Designing a nanobody against a Peptoniphilus TetR family regulator

This site on a TetR family transcriptional regulator from Peptoniphilus poses a mixed chemical problem. Its helices present valines and phenylalanines alongside lysines, while a neighbouring loop carries an asparagine and two aspartates. A binder must cover nonpolar surface without stranding the polar groups beside it.

Target sequence: MKDEITESIIECGKNEFLENGFEKASLQEICKKSNITTGAFYRRFKSKTDLFETIVSPSVLSVKNLVSSPNDDVPTFIRKVLNGNQDEDTLLNFFEHRDNIILLLNAAEGTKYAEFFHNVAKSMSDVAYKYLSSMEEAHEISEEELHIFMSSYLQAIFEAVVHAQNKDEYRTYVENLNKFYNWEKILTD

Starting nanobody: QVQLVESGGGLVQPGGSLRLSCAASGFTISEYAMSWVRQAPGEGFEWVSSILADGSTRDGDSAKGRFTTSRDDAKNTLYLQMSNLQPEDTGVYYCATYSWSDFGTIHLSWGQGTQVTVSS

The predicted pose of the binder on its target:
Amino acid sequence: MKDEITESIIECGKNEFLENGFEKASLQEICKKSNITTGAFYRRFKSKTDLFETIVSPSVLSVKNLVSSPNDDVPTFIRKVLNGNQDEDTLLNFFEHRDNIILLLNAAEGTKYAEFFHNVAKSMSDVAYKYLSSMEEAHEISEEELHIFMSSYLQAIFEAVVHAQNKDEYRTYVENLNKFYNWEKILTD
Amino acid sequence: QVQLVESGGGLVQPGGSLRLSCAASGFTISEYAMSWVRQAPGEGFEWVSSILADGSTRDGDSAKGRFTTSRDDAKNTLYLQMSNLQPEDTGVYYCATYSWSDFGTIHLSWGQGTQVTVSS
């Protein structure tokens, strides 16, 4: 169970990371704004790295759930990748984690997440291409085109997260993006 | 590293049975969906069946009524019990899954396959 001190460290840490990025963020400034000693900090977090990872872990899980879930078989997973997020709860969960998604996008240099969204985009396109290449039917899209379209689609979703003022606006942006990216037609023709 | 090793294939007469195994390492098999796919000579891959994280199964048309997918969580092993095999079931059988790294990488993994041959 988190206590009030832990919650304060997380909030002050999030703000410090948003303002300065991970590498330039000051542990001493986080402690000062949280009104704690560095000793009290180290009782709760092993390092600045541990704090950052604790803050962004729910958003990492949210991205994993967008792409796959434990109950998705391979055909279901491919449909989700190719059609984008079709689940309203997953869309809302993204927007609920907006600050942490911004941290992953813009502030993660120096952490294990520095290449996180590049890795997601690349691996989604690699998986989709491997599946399409296994089908006997003609597949019109090249490997490079699939990489370009998947990366641009993911980037457009992330821009929608950053720029939307509320979840209704975000939902509208994503609905329009999904109309624009007509994956079913592109891949079946 | 995720590793999948299929075994249990062989030559069997029409109407026969085989049990395929897929030994998994590098991840906990019960946390993700596991699937069987096959490739007949000169053809593309065909989806055979899946077992989901919650233990429920889904079967492709070719497997319905004849094949049963199960897993042993203690051994981290997936099974495909095949019965009433016909020449059309001849092919290389693979188990497949996908997994995540902490770095955001998704891998669709399958093993090297095990040959099933059904002929008189």

All structures and outcomes here are computed predictions, not measurements. Numbering runs sequentially along each chain, not by an antibody scheme. Every edit is to the nanobody, and each mutant is built on and compared with the baseline, the best design so far.

1. S101 in CDR3 only grazes target K64. Does S101→D leave predicted binding unchanged? Result: No, predicted binding goes up, and this mutant becomes the baseline. D101 also just grazes K64, so direct contacts do not explain the gain, though attraction between opposite charges might.

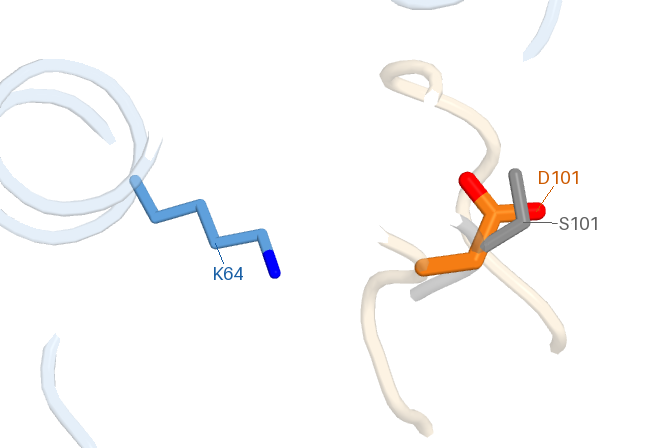
S101→D beside target K64, with the old side chain gray, the new one orange and target residues blue. The close-ups each come from a single predicted structure, whose polar contacts are dashed; the text follows the consensus of the predictions, so the two can differ.

2. In CDR3, Y98 rests against target D72, V74 and F77, and L108 against target V74. Do Y98→K and L108→Q improve modelled recognition of the target? Result: No, modelled recognition worsens sharply, and the baseline stays. No reliable bound structure emerges. Placing a charge and an amide against nonpolar surface is plausibly costly.

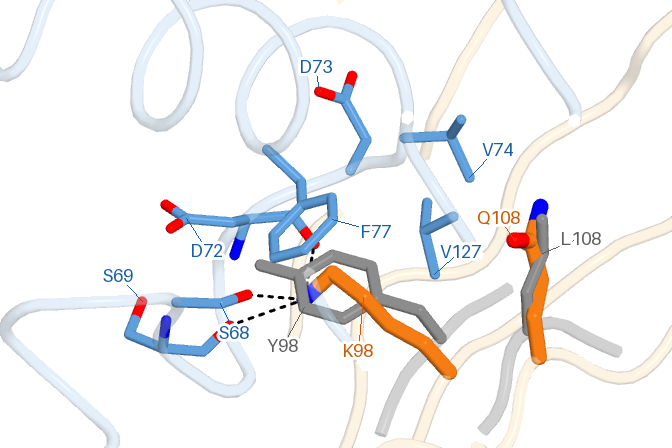
Y98→K and L108→Q near target D72, V74, F77 and V127.

3. In CDR2, A53 lightly touches target P70 and N71, while R58 forms a salt bridge with target D73 and a hydrogen bond with T76. Do A53→G and R58→K sacrifice predicted binding strength? Result: No, predicted strength is roughly preserved, though neither edit is kept. G53 brushes target N71 and K58 makes no lasting contact, suggesting that the salt bridge is dispensable in this setting.

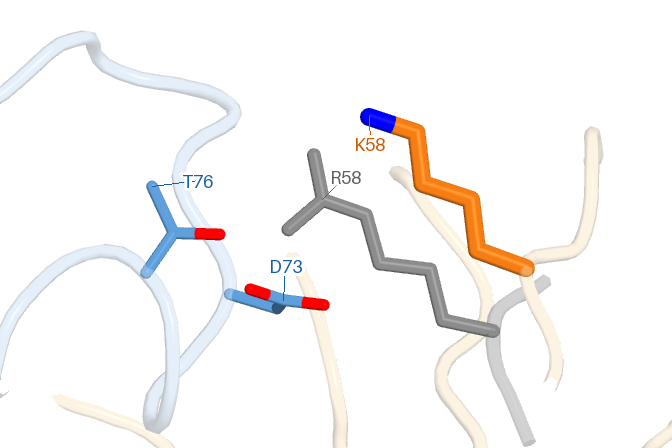
R58→K near target D73 and T76.

4. F103 in CDR3 lies against target K112 and makes a backbone hydrogen bond to target N119. Is F103→V predicted to be affinity-enhancing, affinity-reducing or neutral? Result: Neutral in the prediction, so the baseline stays. V103 keeps both interactions, although binder L108 loses contact with target V74. The aromatic ring appears unnecessary.

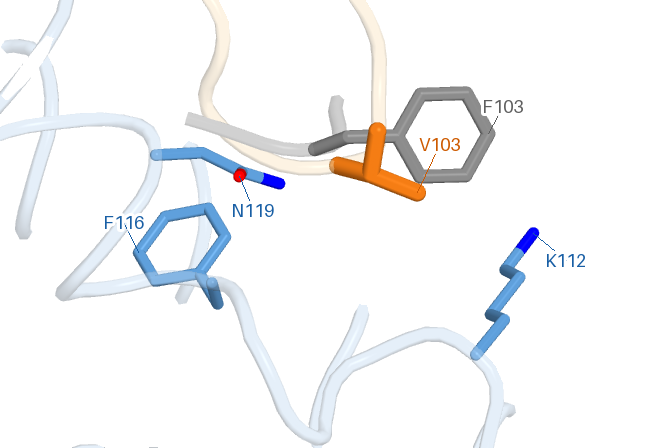
F103→V with target K112, F116 and N119.

5. S35 in CDR1 sits against target V74, which A96 in CDR3 only just reaches. Do S35→W and A96→V leave computed binding unchanged? Result: No, computed binding goes down, and both edits are dropped. The binding arrangement becomes uncertain. Both replacements are larger, so crowding is a possible cause.

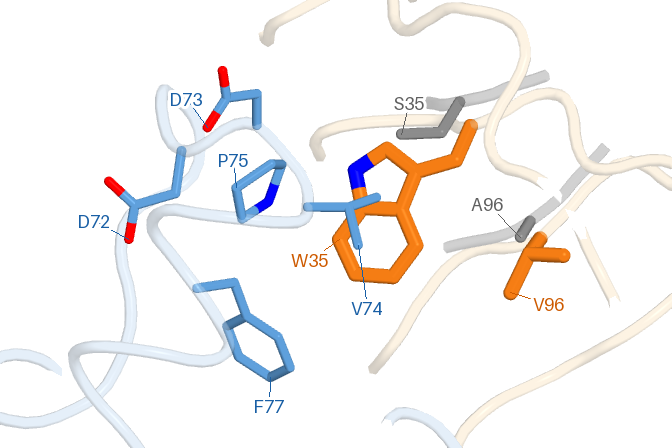
S35→W and A96→V near target D73, V74, P75 and F77.

6. In CDR3, W100 contacts target K64, V67 and V120 and hydrogen-bonds to S68. Binder I106 contacts target F77 and S123, with a backbone hydrogen bond to the latter. Do W100→L and I106→M confer better predicted recognition? Result: No, predicted recognition worsens, and the baseline stays. The mutant cannot be placed with confidence. Losing the broad indole ring may matter, but neither edit is tested alone.

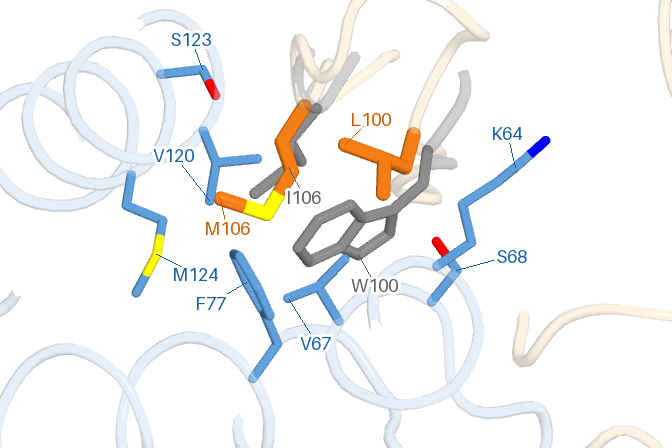
W100→L and I106→M among target K64, V67, S68, F77, V120 and S123.

7. D54 in CDR2 grazes target N71, and H107 in CDR3 has no consistent target contact. Do D54→N and H107→T sacrifice modelled binding strength? Result: No, modelled strength improves, and both edits join the baseline. Their own contacts are unchanged, but binder L108 gains a backbone hydrogen bond to target K130. The benefit may be indirect, through a shift in CDR3 or less negative charge near the target's acidic loop.

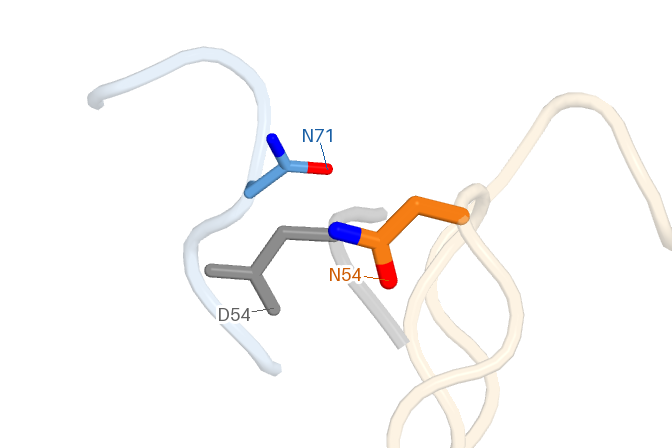
D54→N beside target N71.

8. In CDR3, Y98 hydrogen-bonds to the backbone of target D72 and contacts D72, V74 and F77. Binder I106 still meets target F77 and S123. Is Y98→L with I106→L expected to enhance affinity, reduce it or be neutral? Result: It is predicted to be affinity-enhancing and becomes the baseline. L98 contacts target V74, F77 and V127, while L106 contacts target S68, F77 and V127 and keeps the backbone bond to S123. New backbone hydrogen bonds reach target P70, N71 and E136, although binder S35 loses its hold on target V74. Together, the leucines probably fit this nonpolar patch better.

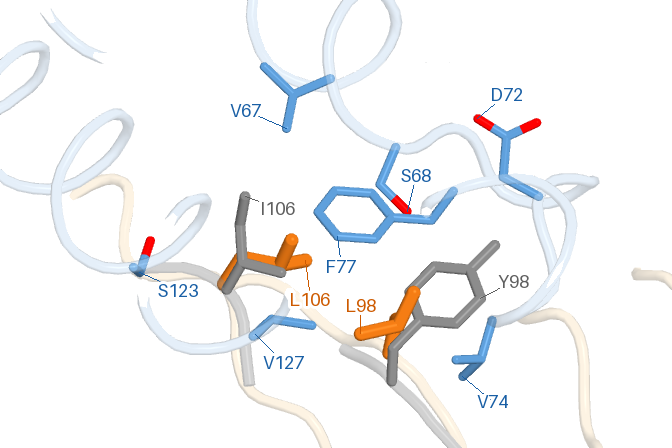
Y98→L and I106→L among target S68, D72, V74, F77, S123 and V127.

9. Y32 in CDR1 brushes target P70, and D102 in CDR3 brushes target K64, K112 and Y113. Do Y32→Q and D102→M leave predicted binding unchanged? Result: No, predicted binding falls steeply, and the baseline stays. Q32 still grazes target P70, and M102 skims target V60, Y113 and F116. Binder W100 and D101 lose hydrogen bonds to target S68 and K64, respectively. Removing a negative charge near two lysines may unsettle CDR3, though Q32 could contribute.

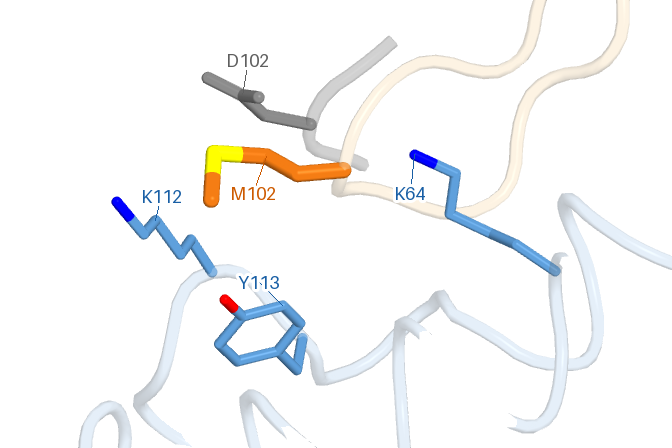
D102→M near target K64, K112 and Y113.

10. In CDR3, F103 meets target K112 and N119, and L106 meets target S68, F77, S123 and V127. Do F103→I and L106→I improve computed recognition? Result: No, computed recognition worsens, and neither edit is kept. I103 preserves the old contacts, whereas I106 trades target S68 and V127 for M124. Since position 103 tolerates valine, the changed branching at 106 is the likelier cause.

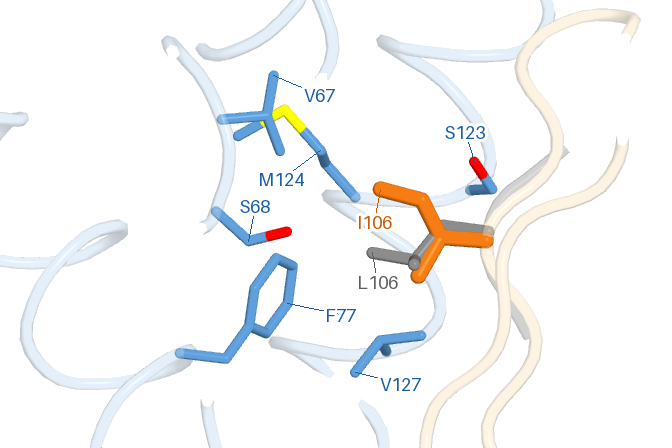
L106→I among target S68, F77, S123, M124 and V127.

11. S35 in CDR1 now only skims target D73 and V74, while L106 in CDR3 lies against target S68, F77 and V127. Do S35→E and L106→I sacrifice predicted binding strength? Result: Yes, much predicted strength is lost, and the baseline stays. E35 presses against target D73 and V74 and hydrogen-bonds to the V74 backbone. I106 again loses target S68 and V127. Repulsion between the glutamate and target D73 may compound a poorer fit at 106.

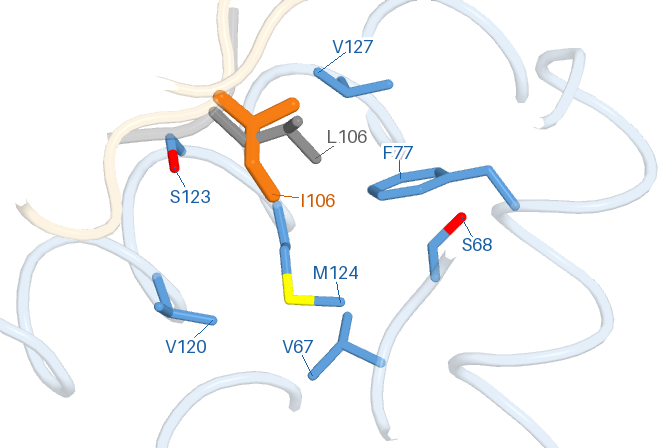
L106→I with target S68, F77, V120, S123, M124 and V127.

12. S50 in CDR2 touches and hydrogen-bonds to target D73, and L106 in CDR3 covers target S68, F77 and V127. Is S50→Y with L106→E modelled as affinity-enhancing, affinity-reducing or neutral? Result: Strongly affinity-reducing in the prediction, so both edits are dropped. The nanobody docks differently, with Y50 on target P58 and E106 engaging target K64, K112 and Y113. The original arrangement probably cannot accommodate the bulky ring, the buried charge or both.

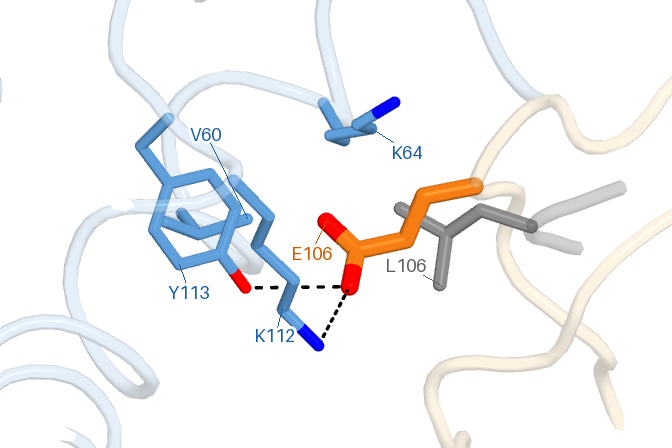
L106→E near target V60, K64, K112 and Y113, with the old binder laid onto the new pose.

13. In CDR2, L52 lies against target N71 and D73, and R58 bonds with target D73 and T76. Do L52→H and R58→M leave modelled binding unchanged? Result: No, modelled binding drops sharply, and the baseline stays. H52 scarcely reaches its former partners, M58 makes no lasting contact, and backbone hydrogen bonds to target P70 and N71 disappear. Mutant 3 tolerates losing the salt bridge, so the cause may be lost leucine packing or the loss of positive charge, which lysine retains.

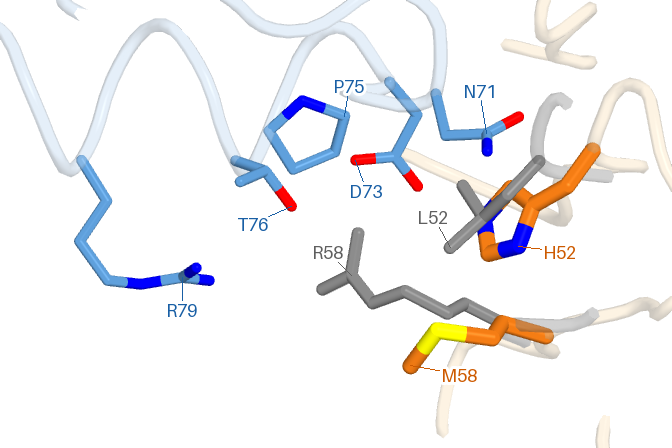
L52→H and R58→M near target N71, D73 and T76.

14. Y32 in CDR1 lightly touches target P70, and S99 in CDR3 has no regular target partner. Do Y32→N and S99→T confer better predicted recognition? Result: Yes, predicted recognition improves, and both edits enter the baseline. Neither position gains a contact. Binder L108 now rests against target K130, while binder G44 loses its backbone bond to target E136. These changes do not clearly explain the gain.

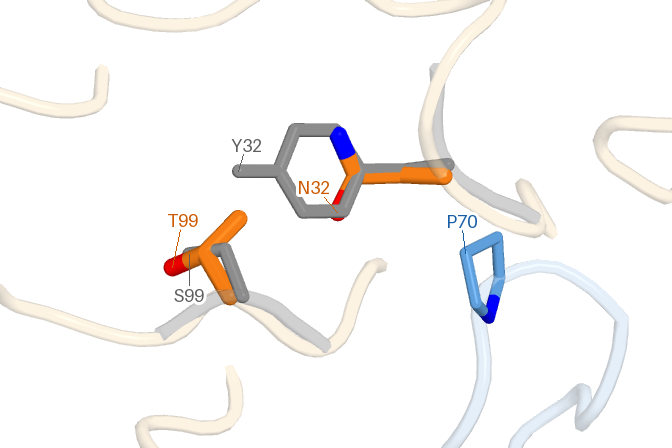
Y32→N and S99→T with target P70.

15. A33 in CDR1 shares a backbone hydrogen bond with target P70 and touches target D73, to which S50 in CDR2 hydrogen-bonds. Do A33→D and S50→R sacrifice computed binding strength? Result: Yes, computed strength falls heavily, and the baseline stays. No dependable complex is found. Aspartate may repel the acidic loop, and arginine, despite its complementary charge, may be too large.

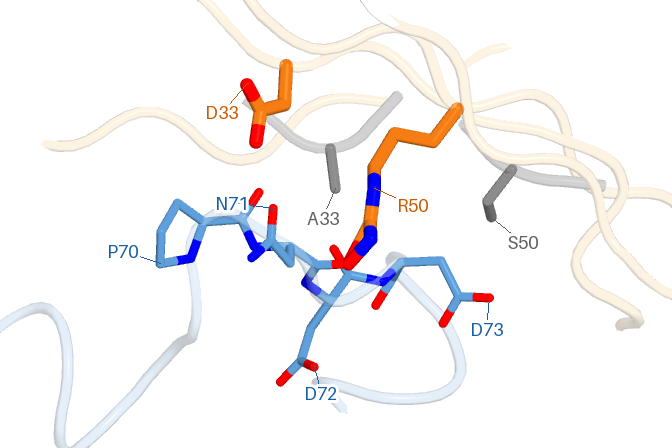
A33→D and S50→R beside target P70, N71, D72 and D73.

16. In CDR3, L98 contacts target V74, F77 and V127, while W100 contacts target K64, V67 and V120 and bonds to the S68 backbone. Is L98→M with W100→T predicted to enhance affinity, reduce it or be neutral? Result: Predicted affinity is greatly reduced, and neither edit is kept. M98 loses target V127, T100 retains only target K64, and binder D101 loses its backbone bond to that lysine. Reduced nonpolar coverage probably outweighs a new salt bridge from binder D102 to target K64.

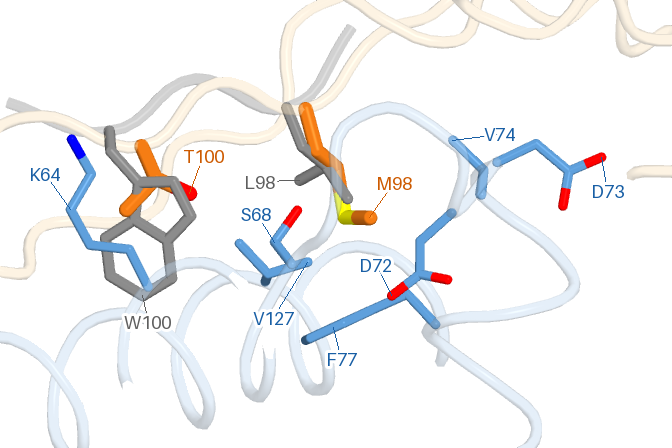
L98→M and W100→T among target K64, S68, V74, F77 and V127.

The best design overall is mutant 14, which is predicted to bind far better than the start, with a confidently modelled interface. It carries Y32→N, D54→N, Y98→L, S99→T, S101→D, I106→L and H107→T.

Final nanobody: QVQLVESGGGLVQPGGSLRLSCAASGFTISENAMSWVRQAPGEGFEWVSSILANGSTRDGDSAKGRFTTSRDDAKNTLYLQMSNLQPEDTGVYYCATLTWDDFGTLTLSWGQGTQVTVSS

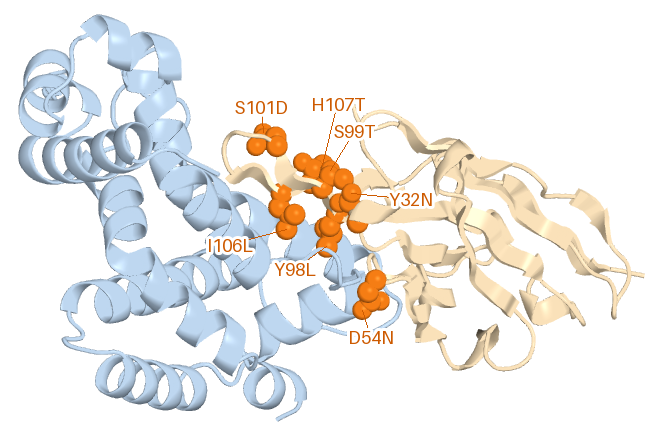
The whole final complex, with the target pale blue, the binder pale orange and side chains that differ from the start as orange spheres.

The predictions favor a nonpolar centre in CDR3, with leucines at 98 and 106 over target F77 and V127, and tryptophan at 100 against target V67 and V120. They favor aspartate at 101, and probably 102, near the target's lysines, while 103 accepts phenylalanine or valine. Against the target's acidic loop, they favor small binder residues at 33, 35 and 50, leucine at 52, asparagine at 54 and a positive charge at 58. Framework F45, W47 and W110 add contacts but remain untested.

The predictions argue against charged or polar replacements at binder positions 98, 106 and 108, a smaller residue at 100, and bulky or acidic residues at 33, 35 and 50. Most of these preferences come from paired edits, so the share of each position remains an inference.